The target is a bacterial PIN-like domain-containing protein.

Target sequence: MRTNYVLIDFENVQPERLAVLAKDHFKILVFVGANQSKLVFDTVSVIQQLGDKAQYIKIAGSGPNALDFHIAFYIGQLAASDPTGFFHIISKDKGFDPLIQHLKDKKIFAARTEQVVREFR

Starting minibinder sequence: MSFQEEIIEYMFEMADQMPEGEEEARKVAEDLRKDVREGGLSAEEMLEEVKEYMESAKDLLKEKPQLKYMYSIVVLFLEQEIERRKQ

Backbone model:
Amino acid sequence: MRTNYVLIDFENVQPERLAVLAKDHFKILVFVGANQSKLVFDTVSVIQQLGDKAQYIKIAGSGPNALDFHIAFYIGQLAASDPTGFFHIISKDKGFDPLIQHLKDKKIFAARTEQVVREFR
Amino acid sequence: MSFQEEIIEYMFEMADQMPEGEEEARKVAEDLRKDVREGGLSAEEMLEEVKEYMESAKDLLKEKPQLKYMYSIVVLFLEQEIERRKQ
Repeated sequence: MRTNYVLIDFENVQPERLAVLAKDHFKILVFVGANQSKLVFDTVSVIQQLGDKAQYIKIAGSGPNALDFHIAFYIGQLAASDPTGFFHIISKDKGFDPLIQHLKDKKIFAARTEQVVREFR
Repeated sequence: MSFQEEIIEYMFEMADQMPEGEEEARKVAEDLRKDVREGGLSAEEMLEEVKEYMESAKDLLKEKPQLKYMYSIVVLFLEQEIERRKQ
């Protein structure tokens, strides 16, 4: 069975869409910026309900590219330990598309999806 | 913080989390930081320095795939930024 990894910025979490992954075999990485000053209780609640399927990744640094660097790093680390994993970057930012192509060239299964969907592969 | 400083910060952060190659990654990041501080280092100059290092260290990088991966990501992000600045 292929693990589906969902990589998403805390500020982009839509709680109702993320909650549907609780019933599937997913691992969710929620990236939290160094300057995150806003708590959205519905978001924190759904991440807590996901239990050991979800984890927070604290982003070190505060530059505009810090998220991209951390996403790239964690995908590489996870792909080394799980070569058949599939990595979903949840973002409307097409700036991730060169990273997706780079990962595909390295035989790492990856895609950018604008929203969390129930029917990931 | 400049884009080049962000790259350097990324390299230090990743080095701290590598099971192997962390010492080499830190040394390269320190050399780049010195260059930025002493006279500035353009994104193009940084890209060439990283590529020169990767070529000179290619036998080491074959043995340390996480270090090689990190440098490939650094190259990708530098290339993307250079191209973005042309637009």

However plausible they look, all structures and binding effects described here are computed, not measured.

## Round 1: position 14

Problem. Is the binder edit M14→Q predicted to be an improvement or a regression over the starting sequence?

Solution. A large regression. Binder M14, in helix 1, rests against target F73, whereas the variant cannot be placed reliably on the target. In these surroundings, glutamine apparently cannot replace methionine's nonpolar contact. The starting design remains the parent sequence, on which further edits are made.

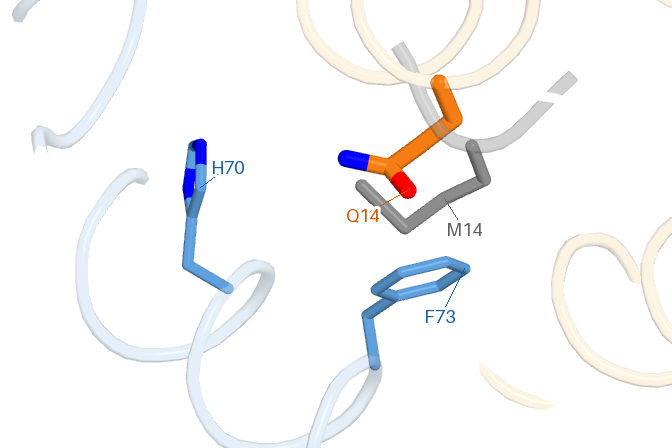
M14→Q near target H70 and F73, with the old side chain gray, the new one orange and target residues blue. Only one of the repeated predictions is pictured each time, with dashes for its possible hydrogen bonds; the discussion ignores those that don't recur across predictions.

## Round 2: position 14

Problem. State whether M14→E is favourable or unfavourable for predicted binding.

Solution. Strongly unfavourable. With methionine gone from target F73, no dependable binding mode emerges. A carboxylate is probably costly to shield from water against that ring. The parent sequence stands.

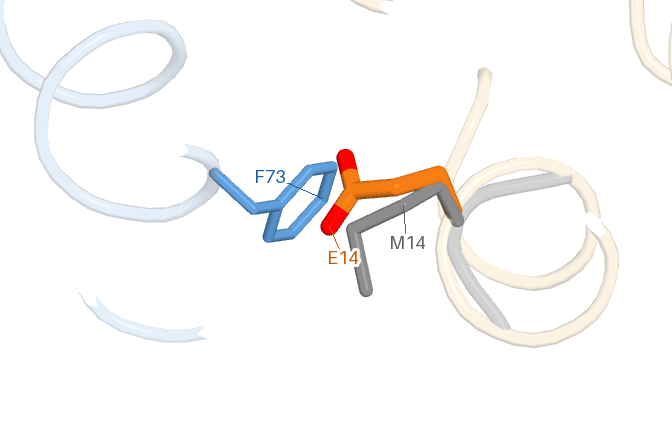
M14→E beside target F73, with the variant laid onto the parent's pose.

## Round 3: positions 9, 10 and 77

Problem. Would swapping the parent sequence for E9→Q + Y10→H + F77→I improve predicted binding?

Solution. No, it is a major setback. In the parent, E9 only grazes target G61, but Y10 in helix 1 and F77 in helix 4 both press on target F69, and F77 also meets target D68. The variant's placement is uncertain. Shrinking two aromatic side chains around target F69 is a plausible cause, though no edit is isolated. None is kept.

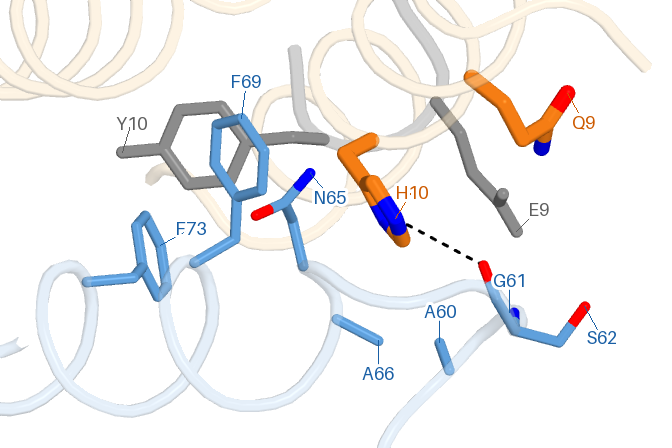
Y10→H + E9→Q near target A60, G61, S62, N65, A66, F69 and F73.

## Round 4: positions 69, 73 and 76

Problem. Briefly: what does Y69→F + I73→A + L76→F do to modelled binding?

Solution. It impairs it. Binder Y69 hydrogen-bonds to the backbone of target A72 and lies against target A72, G76, L103 and K106. Binder I73 also meets target A72, while binder L76 covers target P98, L99 and H102. The variant finds no convincing fit. The missing hydroxyl, the smaller alanine and the bulkier ring at 76 could each contribute. All three edits are dropped.

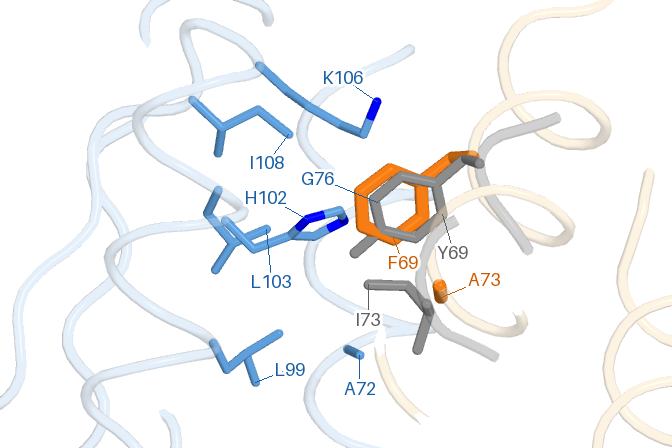
Y69→F + I73→A among target A72, G76, L99, H102, L103, K106 and I108.

## Round 5: positions 10, 14 and 31

Problem. Is Y10→M + M14→Q + D31→N bad news for predicted binding?

Solution. No, it is good news. Where Y10 leans on target F69, the flexible M10 reaches target F69, H70 and F73. Binder Q14 keeps the contact with target F73 and adds a hydrogen bond to target Q77. Binder position 31, in helix 2, has no lasting contact either way. Elsewhere, binder P65, Q66 and Y69 pick up target A80, and Y69 leaves target A72.

Since M14→Q alone fares badly, its effect depends on its companions. Perhaps M10 covers enough of target F73 to let position 14 be polar. All three edits enter the parent sequence.

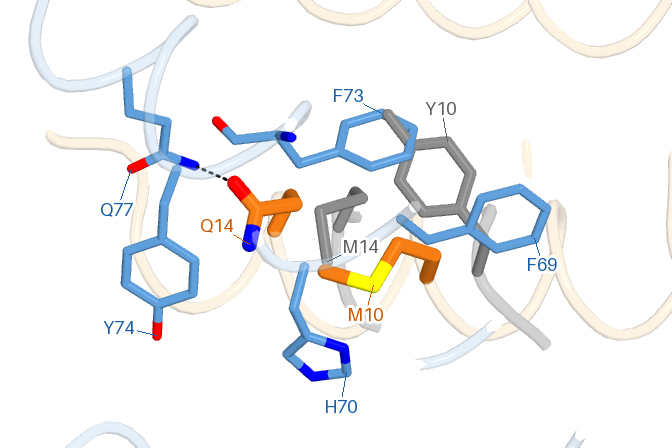
Y10→M + M14→Q with target F69, H70, F73, Y74 and Q77.

## Round 6: position 59

Problem. True or false: D59→E would boost the binder's predicted affinity.

Solution. False; it stays about level. Neither acid at this helix 3 position holds a target contact. Small shifts seem to cancel: binder Y69, for example, regains its hydrogen bond to target A72 but leaves target A80. The parent sequence keeps D59.

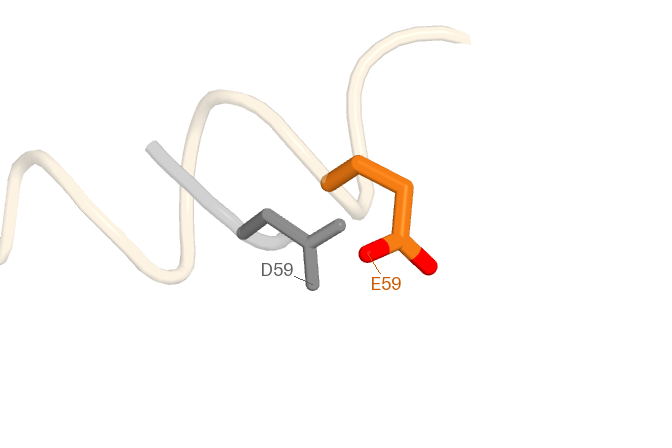
D59→E, with no target residue close enough to draw.

## Round 7: position 80

Problem. In terms of computed binding, is Q80→P an improvement or a regression?

Solution. A severe regression. Binder Q80 just brushes target P98, and proline loses even that, while binder Q17 gains a backbone hydrogen bond to target Q77. These changes hardly explain the drop. More likely, proline, which lacks a backbone NH, distorts helix 4. The edit is discarded.

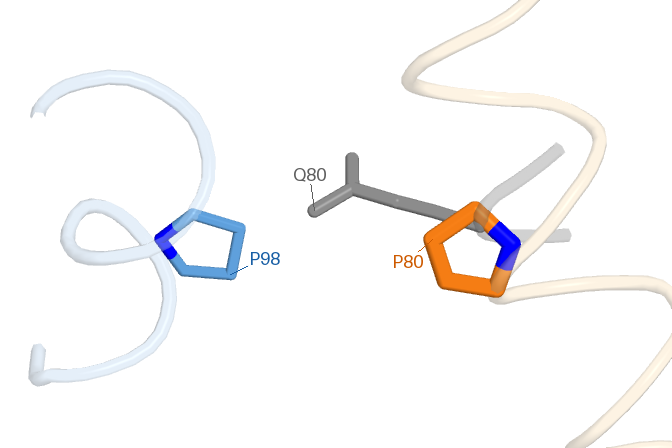
Q80→P beside target P98.

## Round 8: positions 10, 76 and 77

Problem. State whether M10→W + L76→K + F77→M is expected to favour binding.

Solution. It is unfavourable. In the parent, M10 and F77 share target F69 and F73, and L76 sits on target L99 and H102. The variant docks differently: W10 meets target K58, M77 meets target Y56 and K58, and K76 lies on target I47 and Y56, hydrogen-bonding to the target backbone at G51 and A54. Added bulk and charge may together spoil the original hydrophobic fit. The parent sequence stands.

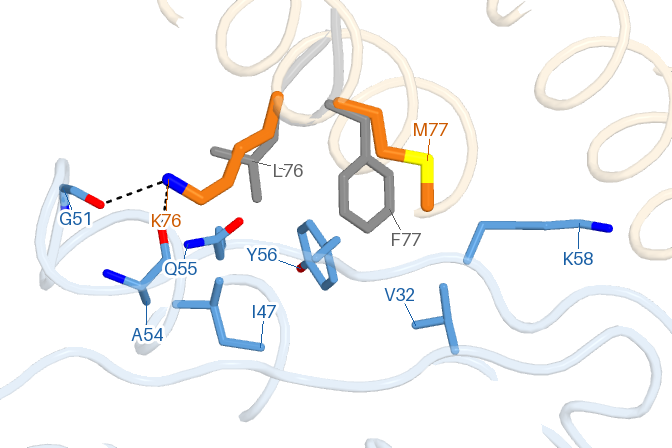
L76→K + F77→M near target I47, G51, A54, Y56 and K58, with the old binder laid onto the new pose.

## Round 9: position 72

Problem. Would adopting S72→D improve predicted binding to the target?

Solution. Yes, it is an improvement. Binder S72, in helix 4, only skims target H102 and K106. Aspartate settles against K106 and forms a salt bridge, the likely source of the gain, even though binder K68 now sits close to that same positive charge. Binder Y69 also returns to target A72, leaving target A80 and I108. D72 joins the parent sequence.

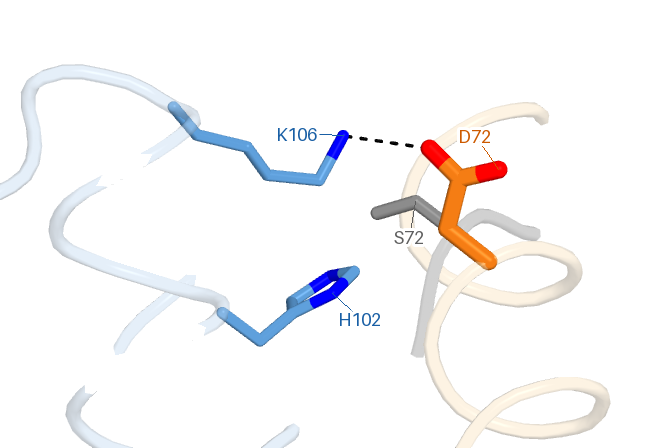
S72→D with target H102 and K106.

## Round 10: position 35

Problem. Briefly: D35→S and predicted binding?

Solution. It improves it. Neither side chain at this helix 2 position steadily touches the target. Elsewhere, binder E13 gains a hydrogen bond to target Y74 and binder Q17 settles against that ring, while binder Y69 trades target A72 and L103 for A79. The effect appears indirect, and the contacts do not reveal its cause. S35 is carried forward.

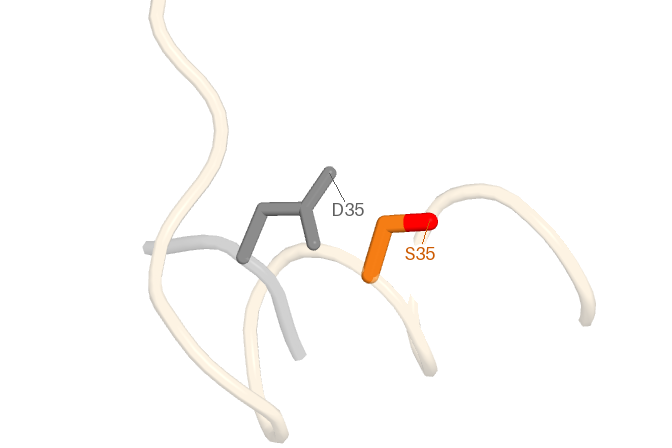
D35→S, with no target residue near enough to show.

## Round 11: position 6

Problem. Is E6→I bad news for modelled binding?

Solution. Yes, very bad news. Binder E6, in helix 1, fits against target G63, N65 and F69 and hydrogen-bonds to both the backbone and side chain of N65. Isoleucine merely grazes target S62, and its side chain cannot make those bonds, which probably removes an anchor. The new contacts of binder E13 and Q17 with target Y74 also disappear. E6 stays.

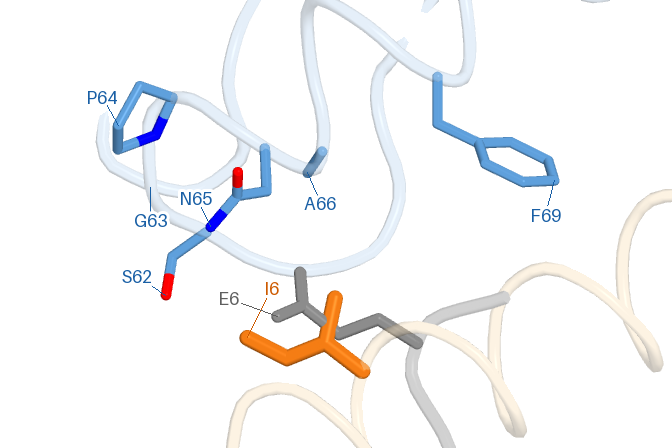
E6→I near target S62, G63, P64, N65, A66 and F69.

## Round 12: positions 17, 69 and 73

Problem. True or false: Q17→A + Y69→Q + I73→T would raise computed affinity.

Solution. False; it falls sharply. In the parent, Q17 hydrogen-bonds to target Y74, Y69 spans target G76, A79, A80 and K106, and I73 covers target A72 and F73. No trustworthy complex emerges for the variant. Losing a polar partner and much nonpolar surface at once is a likely reason, though the blame cannot be divided. None of the edits is kept.

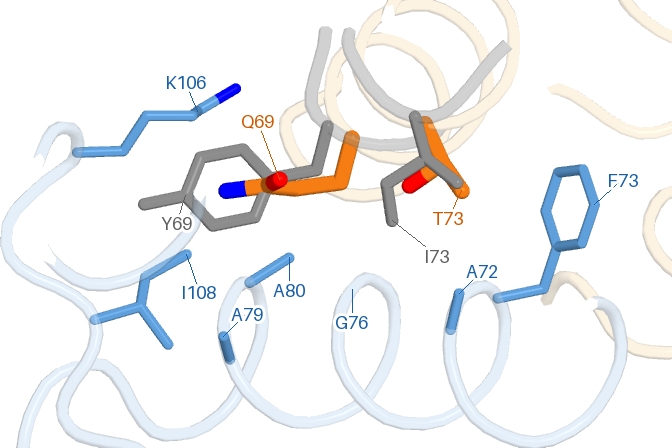
Y69→Q + I73→T among target A72, F73, G76, A79, A80, K106 and I108.

## Round 13: position 14

Problem. Is Q14→L a predicted improvement or regression over the parent sequence?

Solution. A large regression. Binder Q14 touches target F73 and Q77, but leucine keeps only F73. Binder M10 also slips off F73, and binder E13 and Q17 lose contacts with target Y74, although E13 gains target A60. Hydrophobicity alone seems insufficient here, and branched leucine may fit its neighbours poorly. Q14 stays.

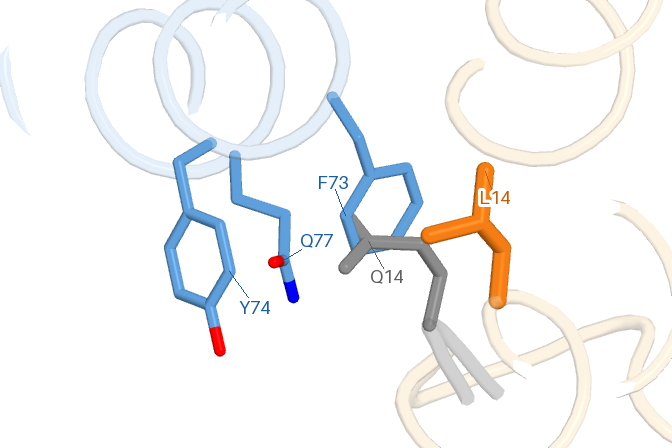
Q14→L with target F73, Y74 and Q77.

## Round 14: position 17

Problem. State whether Q17→D is favourable or unfavourable for modelled binding.

Solution. Unfavourable. Binder Q17, in helix 1, lies against target Y74 and hydrogen-bonds to it. Aspartate scarcely reaches the ring, presumably because it is shorter. Binder E13 loses its own bond to Y74, and binder D72 leaves target H102. The parent sequence is unchanged.

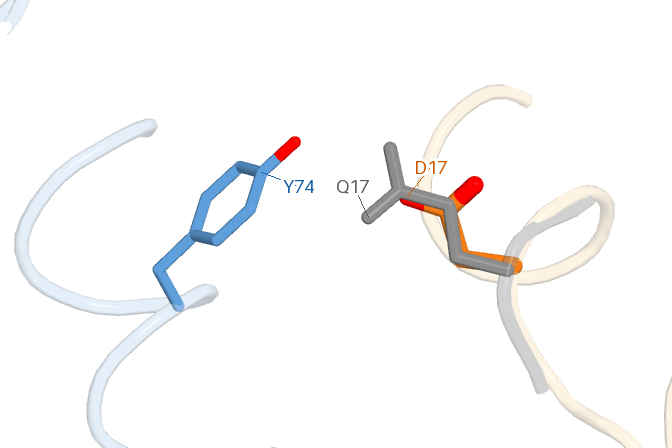
Q17→D beside target Y74.

## Round 15: positions 14, 17 and 76

Problem. Would replacing the parent sequence with Q14→R + Q17→K + L76→F improve expected binding?

Solution. No, it is a large setback. Binder R14 adds hydrogen bonds to target Y74 and Q77, and binder F76 adds target P98 to leucine's contacts. However, K17 loses glutamine's hold on target Y74, as well as binder E13 losing its bond there, and binder Y69 and D72 part from target K106 and H102 respectively. Two new positive charges may unsettle this polar network, but no edit is isolated. All are dropped.

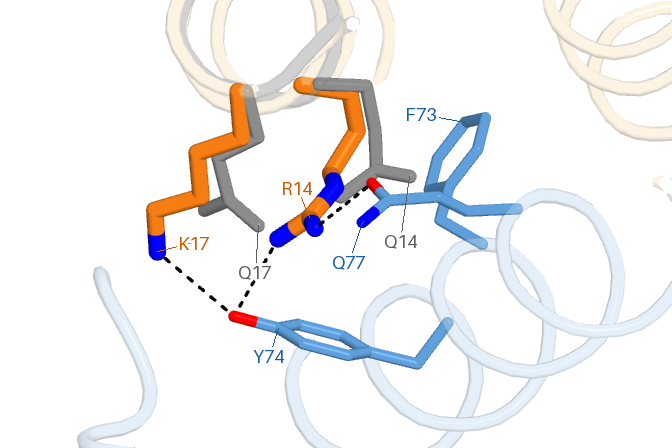
Q14→R + Q17→K with target F73, Y74 and Q77.

## Round 16: positions 7, 13 and 65

Problem. Briefly: how does I7→W + E13→Y + P65→W affect predicted binding?

Solution. It impairs it greatly. In the parent, I7 rests on target F69, E13 hydrogen-bonds to target H70 and Y74, and P65 brushes target A80. In the variant the binder shifts, none of the new rings holds a contact, and binder F3 and E6 lose target F69. Together the rings are probably too bulky for the original fit. The parent sequence stands.

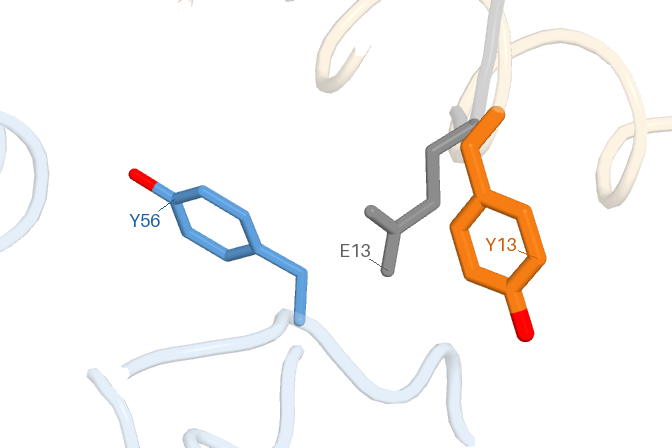
E13→Y near target Y56, with the old binder laid onto the new pose.

## What the predictions favour

The best design comes from round 10 and carries Y10→M + M14→Q + D31→N + D35→S + S72→D. Its predicted binding is far better than the starting design's, and its interface is modelled with confidence.

Final sequence: MSFQEEIIEMMFEQADQMPEGEEEARKVAENLRKSVREGGLSAEEMLEEVKEYMESAKDLLKEKPQLKYMYDIVVLFLEQEIERRKQ

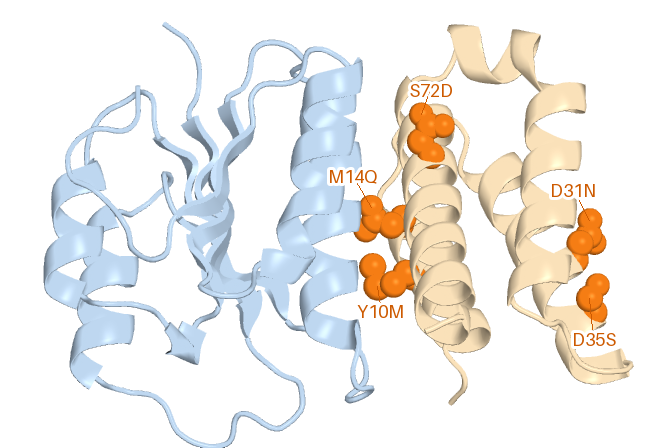
The final complex, with the target pale blue, the binder pale orange and side chains that differ from the start as orange spheres.

The predictions favour a nonpolar centre built from binder helices 1 and 4. Binder F3, I7, M10 and F77 surround target F69, while binder M10, M70, I73, V74 and F77 cover target F73. Alongside, binder L76 meets target L99 and H102, and the ring of binder Y69 lies over the small target residues G76, A79 and A80. Most edits to these positions come in groups, so individual preferences remain tentative.

Around that centre, the predictions favour polar side chains of suitable reach and charge: binder E6 for target N65, E13 for target H70 and Y74, Q17 for target Y74, and D72 for target K106. Binder Q14 suits target F73 and Q77, but is favoured only in the company of M10 and N31. Binder S35 helps without a steady target contact.

They disfavour proline at binder position 80, branched nonpolar replacements at 6 or 14, and aspartate at 17, as well as glutamate at 14 in the starting sequence. Combinations that shrink the nonpolar centre, crowd the interface with large rings or add positive charge to it are also predicted to weaken binding.